# Side-chain changes in a minibinder against a thioredoxin-like fold protein

The target is a thioredoxin-like fold domain-containing protein from Streptacidiphilus.

Target sequence: MPNPQRSRAARAAVAALVLTLAVAAESTVNQALAEARHPHHGHHVSHRHRHHAGPAKPQPRPAQSKPQTKPQAGPVFADVPDRAVALGLPARLDADGVSIDVGYADAPVQLTLFEDYRCSETANFEARQGSMLRSLIARHRVLVHYVMESSLDERLPGPGAVSAADAARAALAHGEFPLFHALLLANQGPEEVDGFTTDRLLALAARVPGLRSAAFDSEVRTLYWRPWVDAAQHLYDTAGVHHGTPSMLLNGGEVDLWAHPELLDDPSALQRFVENAANRGE

Starting minibinder: MKSLRKNPFVRFLIEKYLDELISEDGEFNEEAVKALLEFIKRMNPDIDLTLEELKEMIREIHRERS

Backbone model:
Amino acid sequence: MPNPQRSRAARAAVAALVLTLAVAAESTVNQALAEARHPHHGHHVSHRHRHHAGPAKPQPRPAQSKPQTKPQAGPVFADVPDRAVALGLPARLDADGVSIDVGYADAPVQLTLFEDYRCSETANFEARQGSMLRSLIARHRVLVHYVMESSLDERLPGPGAVSAADAARAALAHGEFPLFHALLLANQGPEEVDGFTTDRLLALAARVPGLRSAAFDSEVRTLYWRPWVDAAQHLYDTAGVHHGTPSMLLNGGEVDLWAHPELLDDPSALQRFVENAANRGE
Amino acid sequence: MKSLRKNPFVRFLIEKYLDELISEDGEFNEEAVKALLEFIKRMNPDIDLTLEELKEMIREIHRERS
């Protein structure tokens, strides 16, 4: 016998909530669309993007420069120096449903990286260490578990950390996370300007072979993966790490990056760190 | 039974919708639980999670809060 409230009139309400839960992914989509249309938010921070701002400085006619015969390719983006390596790395959703695992199961070392796509120190880590880290991954020395958080959207204008994390999860679903992850960080822009608009995310994704499709584009435009973004935020919030982003665990144990800042900016130190851990079997 | 510590995505969703999923008296809303399972599988198609395992996880969180 249903508790009256469970199955009667409240059954209509509960069934509506069940329907809401079933529509939650779709409802997340609709909310994102609604927010994107409100002028201020939609664009506001970026007026934000008016700089589209990228042309805020209308930079000058990039077009004319190079390929007088070629159509404009869109904004100028920083490239990933080792893109061929990144393209070759396997990625999958961890069994925990939140972490994104890049690399191989036979790697002797596991690193967890907590990152935020809008965090300048996360982008600095990618710029300084990304190529070495991917080399170590490709050589089966380390498996990396990425946990993407997005809490900078609480302090900064616009929803770009959420939007970028959603787009990165979409990239995982479409088989292209590692290069897209690196491209996002290489093209972060200043923290106070939300550089991760939908248009910019799609333009960045266009630089990854095979990533864009109607399905991928829809997932980005609609924040289809927002429930995953929220769960990943929660995992970060409860992880007990003390260094913000980036934070690092070696085989599950927190690394004191304040005592070892070379791990953030010296590729040889990162390589020695991973190789020393591999030799200890820890 | 799978550990909730090993399933942070599932745990997060159960906590978010707990009042919809199970009554104070411990009775499941069967339609809500099934909808949650379908949603989890849509977001993680490779997950190995049965309805019975999900119910046990919901009971575990319910007990923590009681």

All structures and binding effects described here are computed predictions, not experimental observations.

## Trial 1: Tyr17 to Asn, Arg42 to Gln

Binder Tyr17, in helix 2, rests against target Leu21, while Arg42, in helix 3, grazes target Ala25 and Tyr224. The variant is predicted to be a better binder than the starting design and becomes the incumbent.

The binder shifts, and Gln42 packs against and hydrogen-bonds to target Tyr224. This neutral amide's fit may outweigh the packing lost at binder positions 17 and 20.

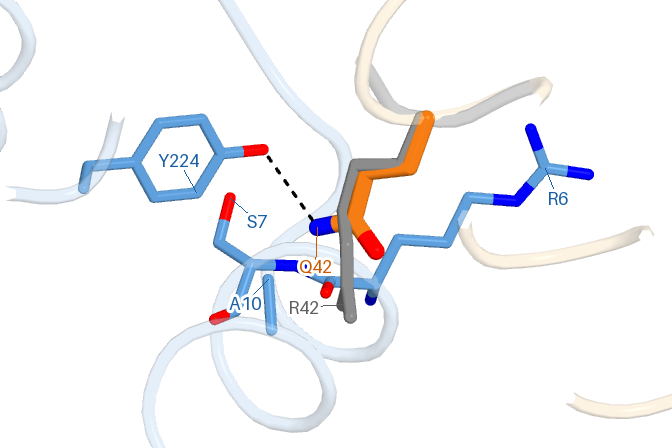
Arg42 to Gln near target Tyr224, with the old binder overlaid on the new pose (old side chain gray, new orange, target blue). Dashes in these pictures mark polar contacts in a single prediction; the text goes by what most predictions agree on, which may be fewer bonds.

## Trial 2: Lys6 to Asn, Glu20 to Ser, Gln42 to Met, Asn44 to Leu

Binder Lys6, in helix 1, brushes target Ala95 and Asp96, and Glu20 has no stable partner. Gln42 bonds to target Tyr224, and loop residue Asn44 meets target Leu93. Predicted affinity declines steeply, and the incumbent stays.

Leu44 moves to target Gly97, while Asn6 and Ser20 touch little or nothing. Met42 lacks the amide and loses the hydrogen bond, a plausible part of the cost.

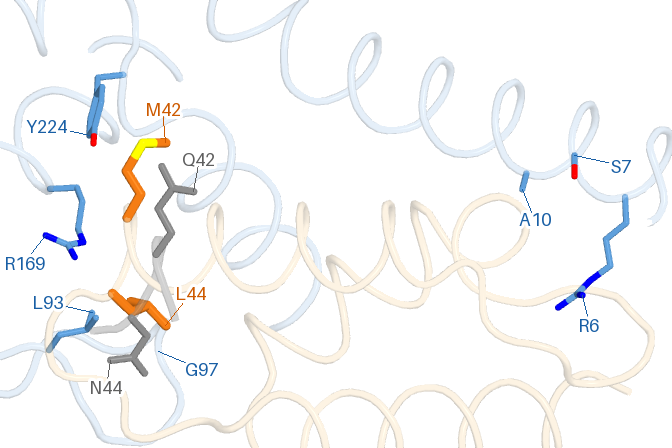
Gln42 to Met and Asn44 to Leu, with target Leu93, Gly97 and Tyr224.

## Trial 3: Lys6 to Tyr, Phe12 to Ala, Gln42 to Arg

Binder Phe12, in helix 2, lies across target Asp230, Ala231 and His234. Lys6 is peripheral, and Gln42 holds target Tyr224. This variant is expected to bind far worse and is set aside.

No reliable pose emerges. Reducing the aromatic ring to a methyl group probably removes important packing, although losing Gln42 may also matter.

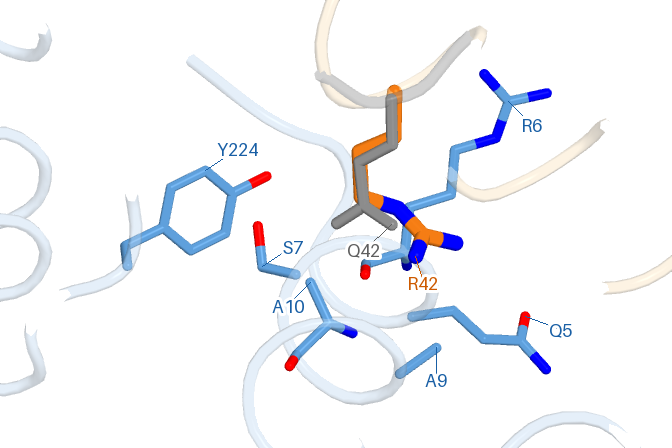
Gln42 to Arg near target Arg6 and Tyr224, overlaid on the earlier pose.

## Trial 4: Lys6 to Arg, Met43 to Gln

Binder Lys6 skims target Ala95 and Asp96. Met43, in helix 3, contacts target Tyr224 and Trp225, and its backbone bonds to target Arg169. Modelled recognition is poorer than in the incumbent, which is retained.

Arg6 remains marginal. Gln43 trades packing against target Tyr224 for a hydrogen bond to its backbone, which in this shifted pose may not repay the cost of taking an amide out of water.

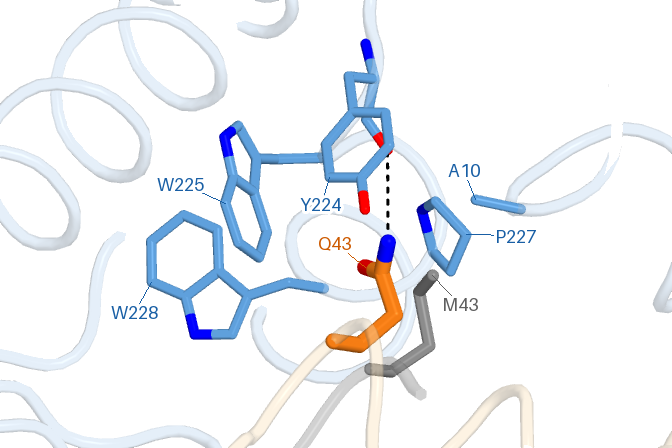
Met43 to Gln, with target Tyr224, Trp225, Pro227 and Trp228.

## Trial 5: Met1 to Asp, Pro8 to Glu, Asn17 to Glu, Phe39 to Val

The binder's terminal Met1 touches target Ala95, and Pro8, in helix 2, meets target Asp96 and Leu235. Asn17 is free, while Phe39, in helix 3, covers target Pro227. The variant underperforms the incumbent in predicted binding and is dropped.

Asp1 disengages, Glu17 reaches target Leu21, and Val39 moves to target Val18. Glu8 gains a backbone bond to target Asp96 but brings like charges together. Repulsion and the lost ring may outweigh the new contacts.

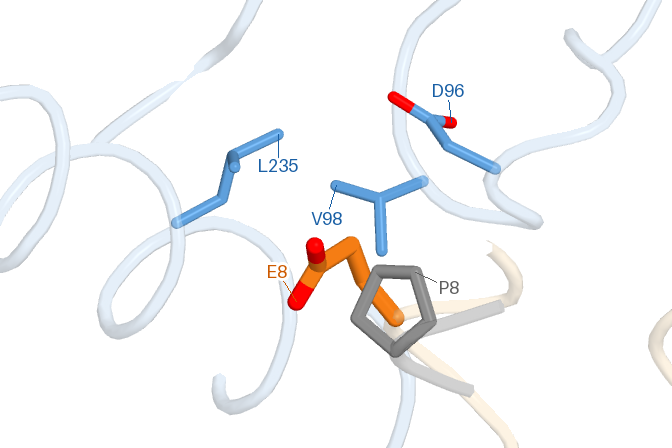
Pro8 to Glu, with target Asp96, Val98 and Leu235.

## Trial 6: Pro8 to Ile, Asn17 to Tyr, Phe39 to Leu, Met43 to Gln

Binder Pro8 adjoins target Asp96 and Leu235, Asn17 is unengaged, and Phe39 and Met43 face the target helix bearing Tyr224 and Pro227. Predicted engagement strengthens, making this the incumbent.

Ile8 supplies the backbone NH that proline lacks, bonds to target Asp96 and adds packing against target Val98. Tyr17 meets target Leu17, while Leu39 makes only light contact. Gln43 bonds to the backbones of target Tyr224 and Trp228. Given trial 4, its value probably depends on the accompanying changes and the resulting pose.

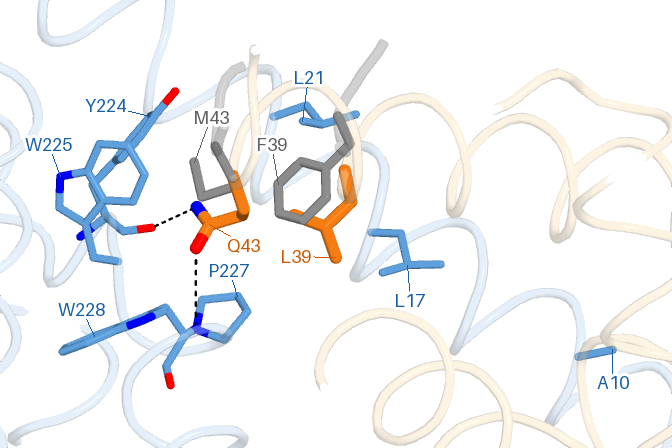
Met43 to Gln and Phe39 to Leu, with target Leu21, Tyr224, Pro227 and Trp228.

## Trial 7: Lys16 to Tyr, Glu20 to Arg, Glu38 to Phe

In binder helix 2, Lys16 forms a salt bridge with target Asp230, and Glu20 touches target Ala13. Glu38, in helix 3, grazes target Leu21. The variant is predicted to be a worse binder than the incumbent and is discarded.

None of the new side chains finds a lasting partner, and Gln43 loses its bond to target Trp228 as the binder moves. The broken charge pair is a likely contributor.

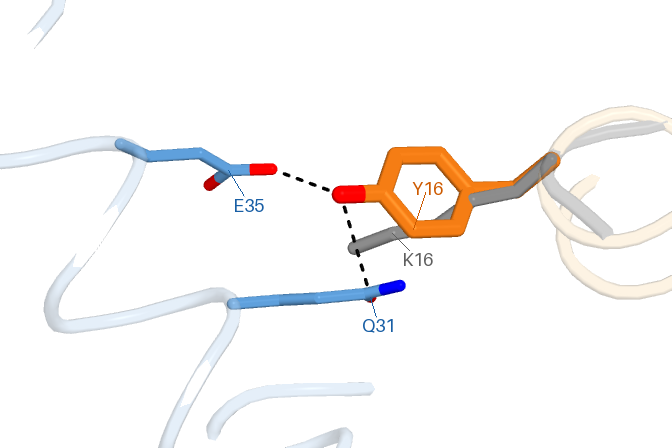
Lys16 to Tyr, with target Gln31 and Glu35 and the old binder overlaid on the new pose.

## Trial 8: Asn29 to Tyr, Leu39 to Ser, Gln43 to Pro

Binder loop residue Asn29 brushes target Ala10 and Val14, Leu39 skims target Leu17, Leu21 and Pro227, and Gln43 bonds to the target backbone. Computed affinity falls sharply, so the incumbent stands.

The variant cannot be placed with confidence. Proline removes the side-chain amide and may distort helix 3, while serine offers little to a nonpolar surface.

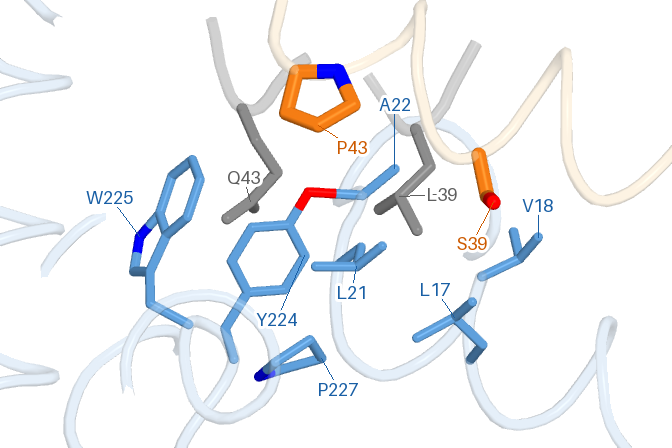
Gln43 to Pro and Leu39 to Ser, with target Leu21, Tyr224, Trp225 and Pro227.

## Trial 9: Phe9 to Leu, Asp19 to Pro, Asn44 to Gln

Binder Phe9, in helix 2, shares a backbone bond with target Asp96 and contacts target Gly97, Pro227, Trp228 and Ala231. Asp19 is free, and Asn44 touches target Leu93. This variant is expected to bind better, and all three changes carry forward.

Leu9 keeps only the contacts with target Asp96 and Gly97, Pro19 stays free, and Gln44 still meets target Leu93. The contacts do not explain the gain.

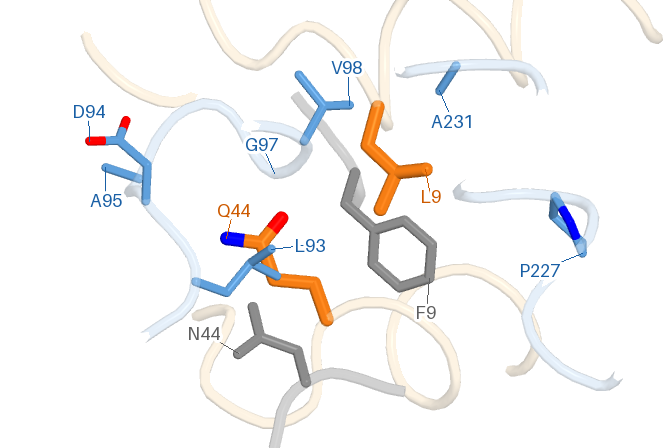
Phe9 to Leu and Asn44 to Gln, with target Leu93, Gly97, Pro227 and Ala231.

## Trial 10: Leu9 to Phe, Glu31 to Asp, Leu39 to Lys, Pro45 to Ile

Binder Leu9 sits against target Gly97, Glu31 against target Val14, and Leu39 against target Leu21 and Pro227. Loop residue Pro45 grazes target Arg169. Predicted recognition is poorer than in the incumbent, which remains.

Phe9 regains its wider contacts, but Asp31 and Ile45 disengage and Lys39 scarcely reaches target Pro227. Hydrogen bonds rearrange as the pose moves. A charge at position 39 probably suits that nonpolar patch poorly.

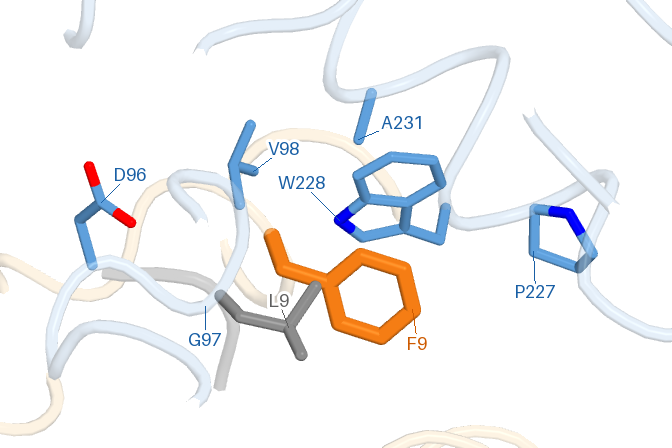
Leu9 to Phe, with target Gly97, Pro227, Trp228 and Ala231.

## Trial 11: Leu9 to Tyr, Leu13 to Trp, Gln44 to Phe

Binder Leu9 and Gln44 meet target Gly97 and Leu93 respectively, and Leu13, in helix 2, just reaches target Pro227. The variant greatly underperforms the incumbent in modelled binding and is rejected.

All three rings add packing, yet binder Asn7 and Gln43 lose their bonds to target Ala95 and Trp228. The combined bulk seems to push the binder out of register.

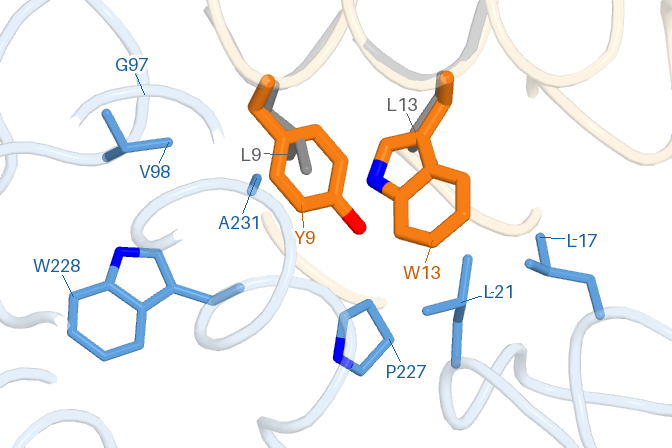
Leu9 to Tyr and Leu13 to Trp near target Leu21, Pro227 and Trp228, with the old binder overlaid on the new pose.

## Trial 12: Leu9 to Ala, Gln43 to Arg

Binder Leu9 lies on the target loop at Asp96 and Gly97, and Gln43 bonds to target Tyr224 and Trp228. Predicted engagement weakens greatly, leaving the incumbent in place.

No dependable pose results. Alanine may be too small to pack, and arginine may fit poorly beside the positive charge of target Arg169.

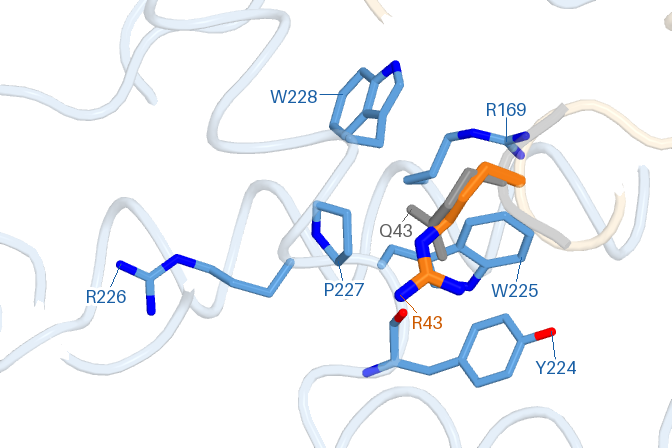
Gln43 to Arg near target Arg169, Tyr224 and Trp228, overlaid on the earlier pose.

## Trial 13: Tyr17 to Leu, Ala32 to Thr

Binder Tyr17 contacts target Leu21, and Ala32, in helix 3, brushes target Leu17. The variant is predicted to be about as good a binder as the incumbent, which is kept.

The new leucine spreads over target Leu17, Thr20 and Leu21, while Thr32 remains marginal. This surface apparently accepts either aromatic or aliphatic packing.

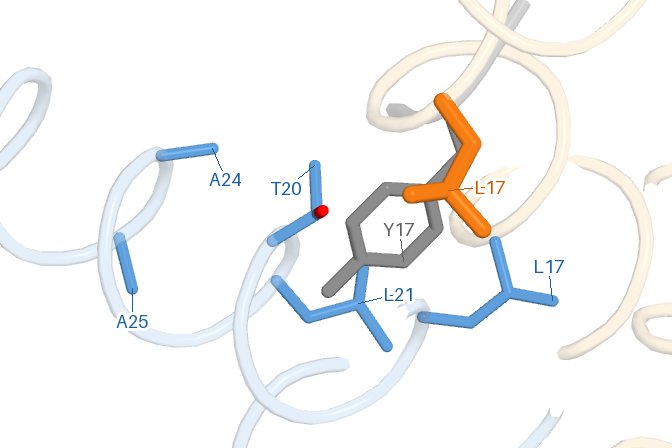
Binder Tyr17 to Leu, with target Leu17, Thr20 and Leu21.

## Trial 14: Ile8 to Ala, Phe12 to Tyr, Gln44 to Asn, Asp46 to Gly

Binder Ile8 contacts target Asp96, Val98 and Leu235, and Phe12 covers target Asp230, Ala231 and His234. Gln44 meets target Leu93, while Asp46 is a free loop residue. Predicted affinity shows no real departure from the incumbent, which stays.

Ala8 loses its packing but keeps the backbone bond, and Tyr12 and Asn44 preserve their predecessors' contacts. At position 8, the backbone may matter more than the side chain.

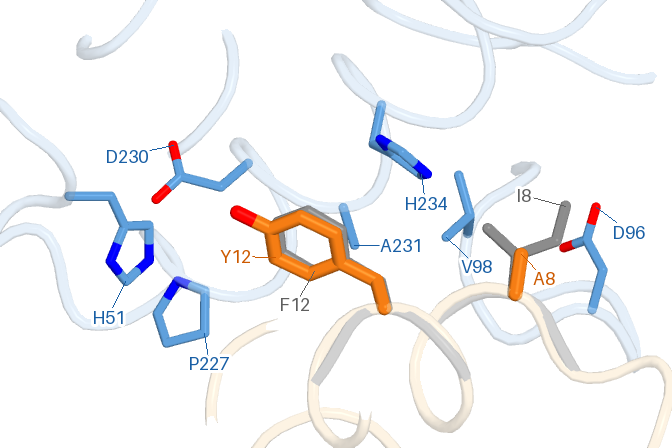
Phe12 to Tyr and Ile8 to Ala near target Asp96, Val98 and His234, with the old binder overlaid on the new pose.

## Trial 15: Leu9 to Ile, Lys16 to Asn

Binder Leu9 rests on target Gly97, and Lys16 pairs with target Asp230. This variant is expected to bind worse and is not adopted.

The pose shifts, Ile9 extends to target Trp228 and Ala231, and Asn16 loses the salt bridge. Either the missing charge or isoleucine's beta branching within a helix could be responsible.

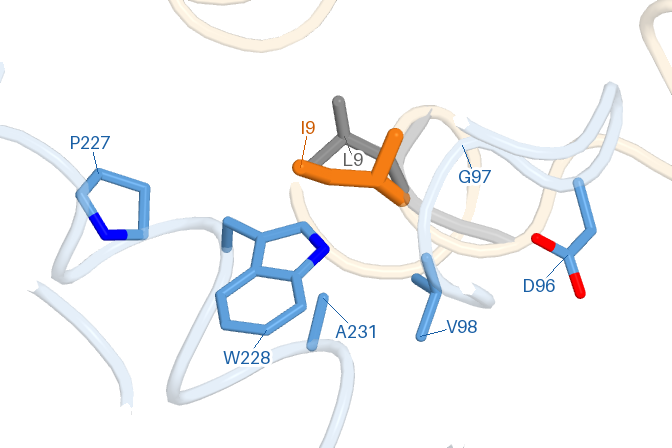
Leu9 to Ile near target Gly97, Trp228 and Ala231, with the old binder overlaid on the new pose.

## The resulting design

The best design is that of trial 9, predicted to bind far better than the start. It carries Pro8 to Ile, Phe9 to Leu, Asp19 to Pro, Phe39 to Leu, Arg42 to Gln, Met43 to Gln and Asn44 to Gln.

Final sequence: MKSLRKNILVRFLIEKYLPELISEDGEFNEEAVKALLELIKQQQPDIDLTLEELKEMIREIHRERS

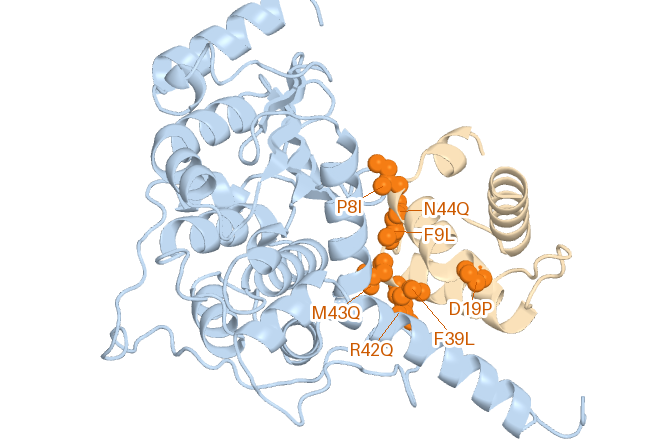
The final complex, with the target pale blue, the binder pale orange and side chains that differ from the start as orange spheres.

## What the target asks of a binder

Every trial combines changes, so preferences at single positions are inferences. The predictions favor hydrogen bonds from binder positions 7 to 9 to the target backbone at Ala95 and Asp96, with leucine at 9. Along the target helix from Tyr224 to Leu235, they favor an aromatic ring at binder position 12, lysine at 16 opposite target Asp230, and glutamine at 43, provided it reaches the backbones of both target Tyr224 and Trp228.

Nonpolar packing completes the interface: leucine at binder position 39 spans target Leu21 and Pro227, and tyrosine or leucine serves at 17. Either amide appears acceptable at 44.

The predictions disfavor crowding positions 9, 13 and 44 with rings together, cutting 9 or 12 back to alanine, removing the charge at 16, making 39 polar, and placing proline or arginine at 43. Added contacts seem to offer little when they displace the hydrogen bonds to the target backbone.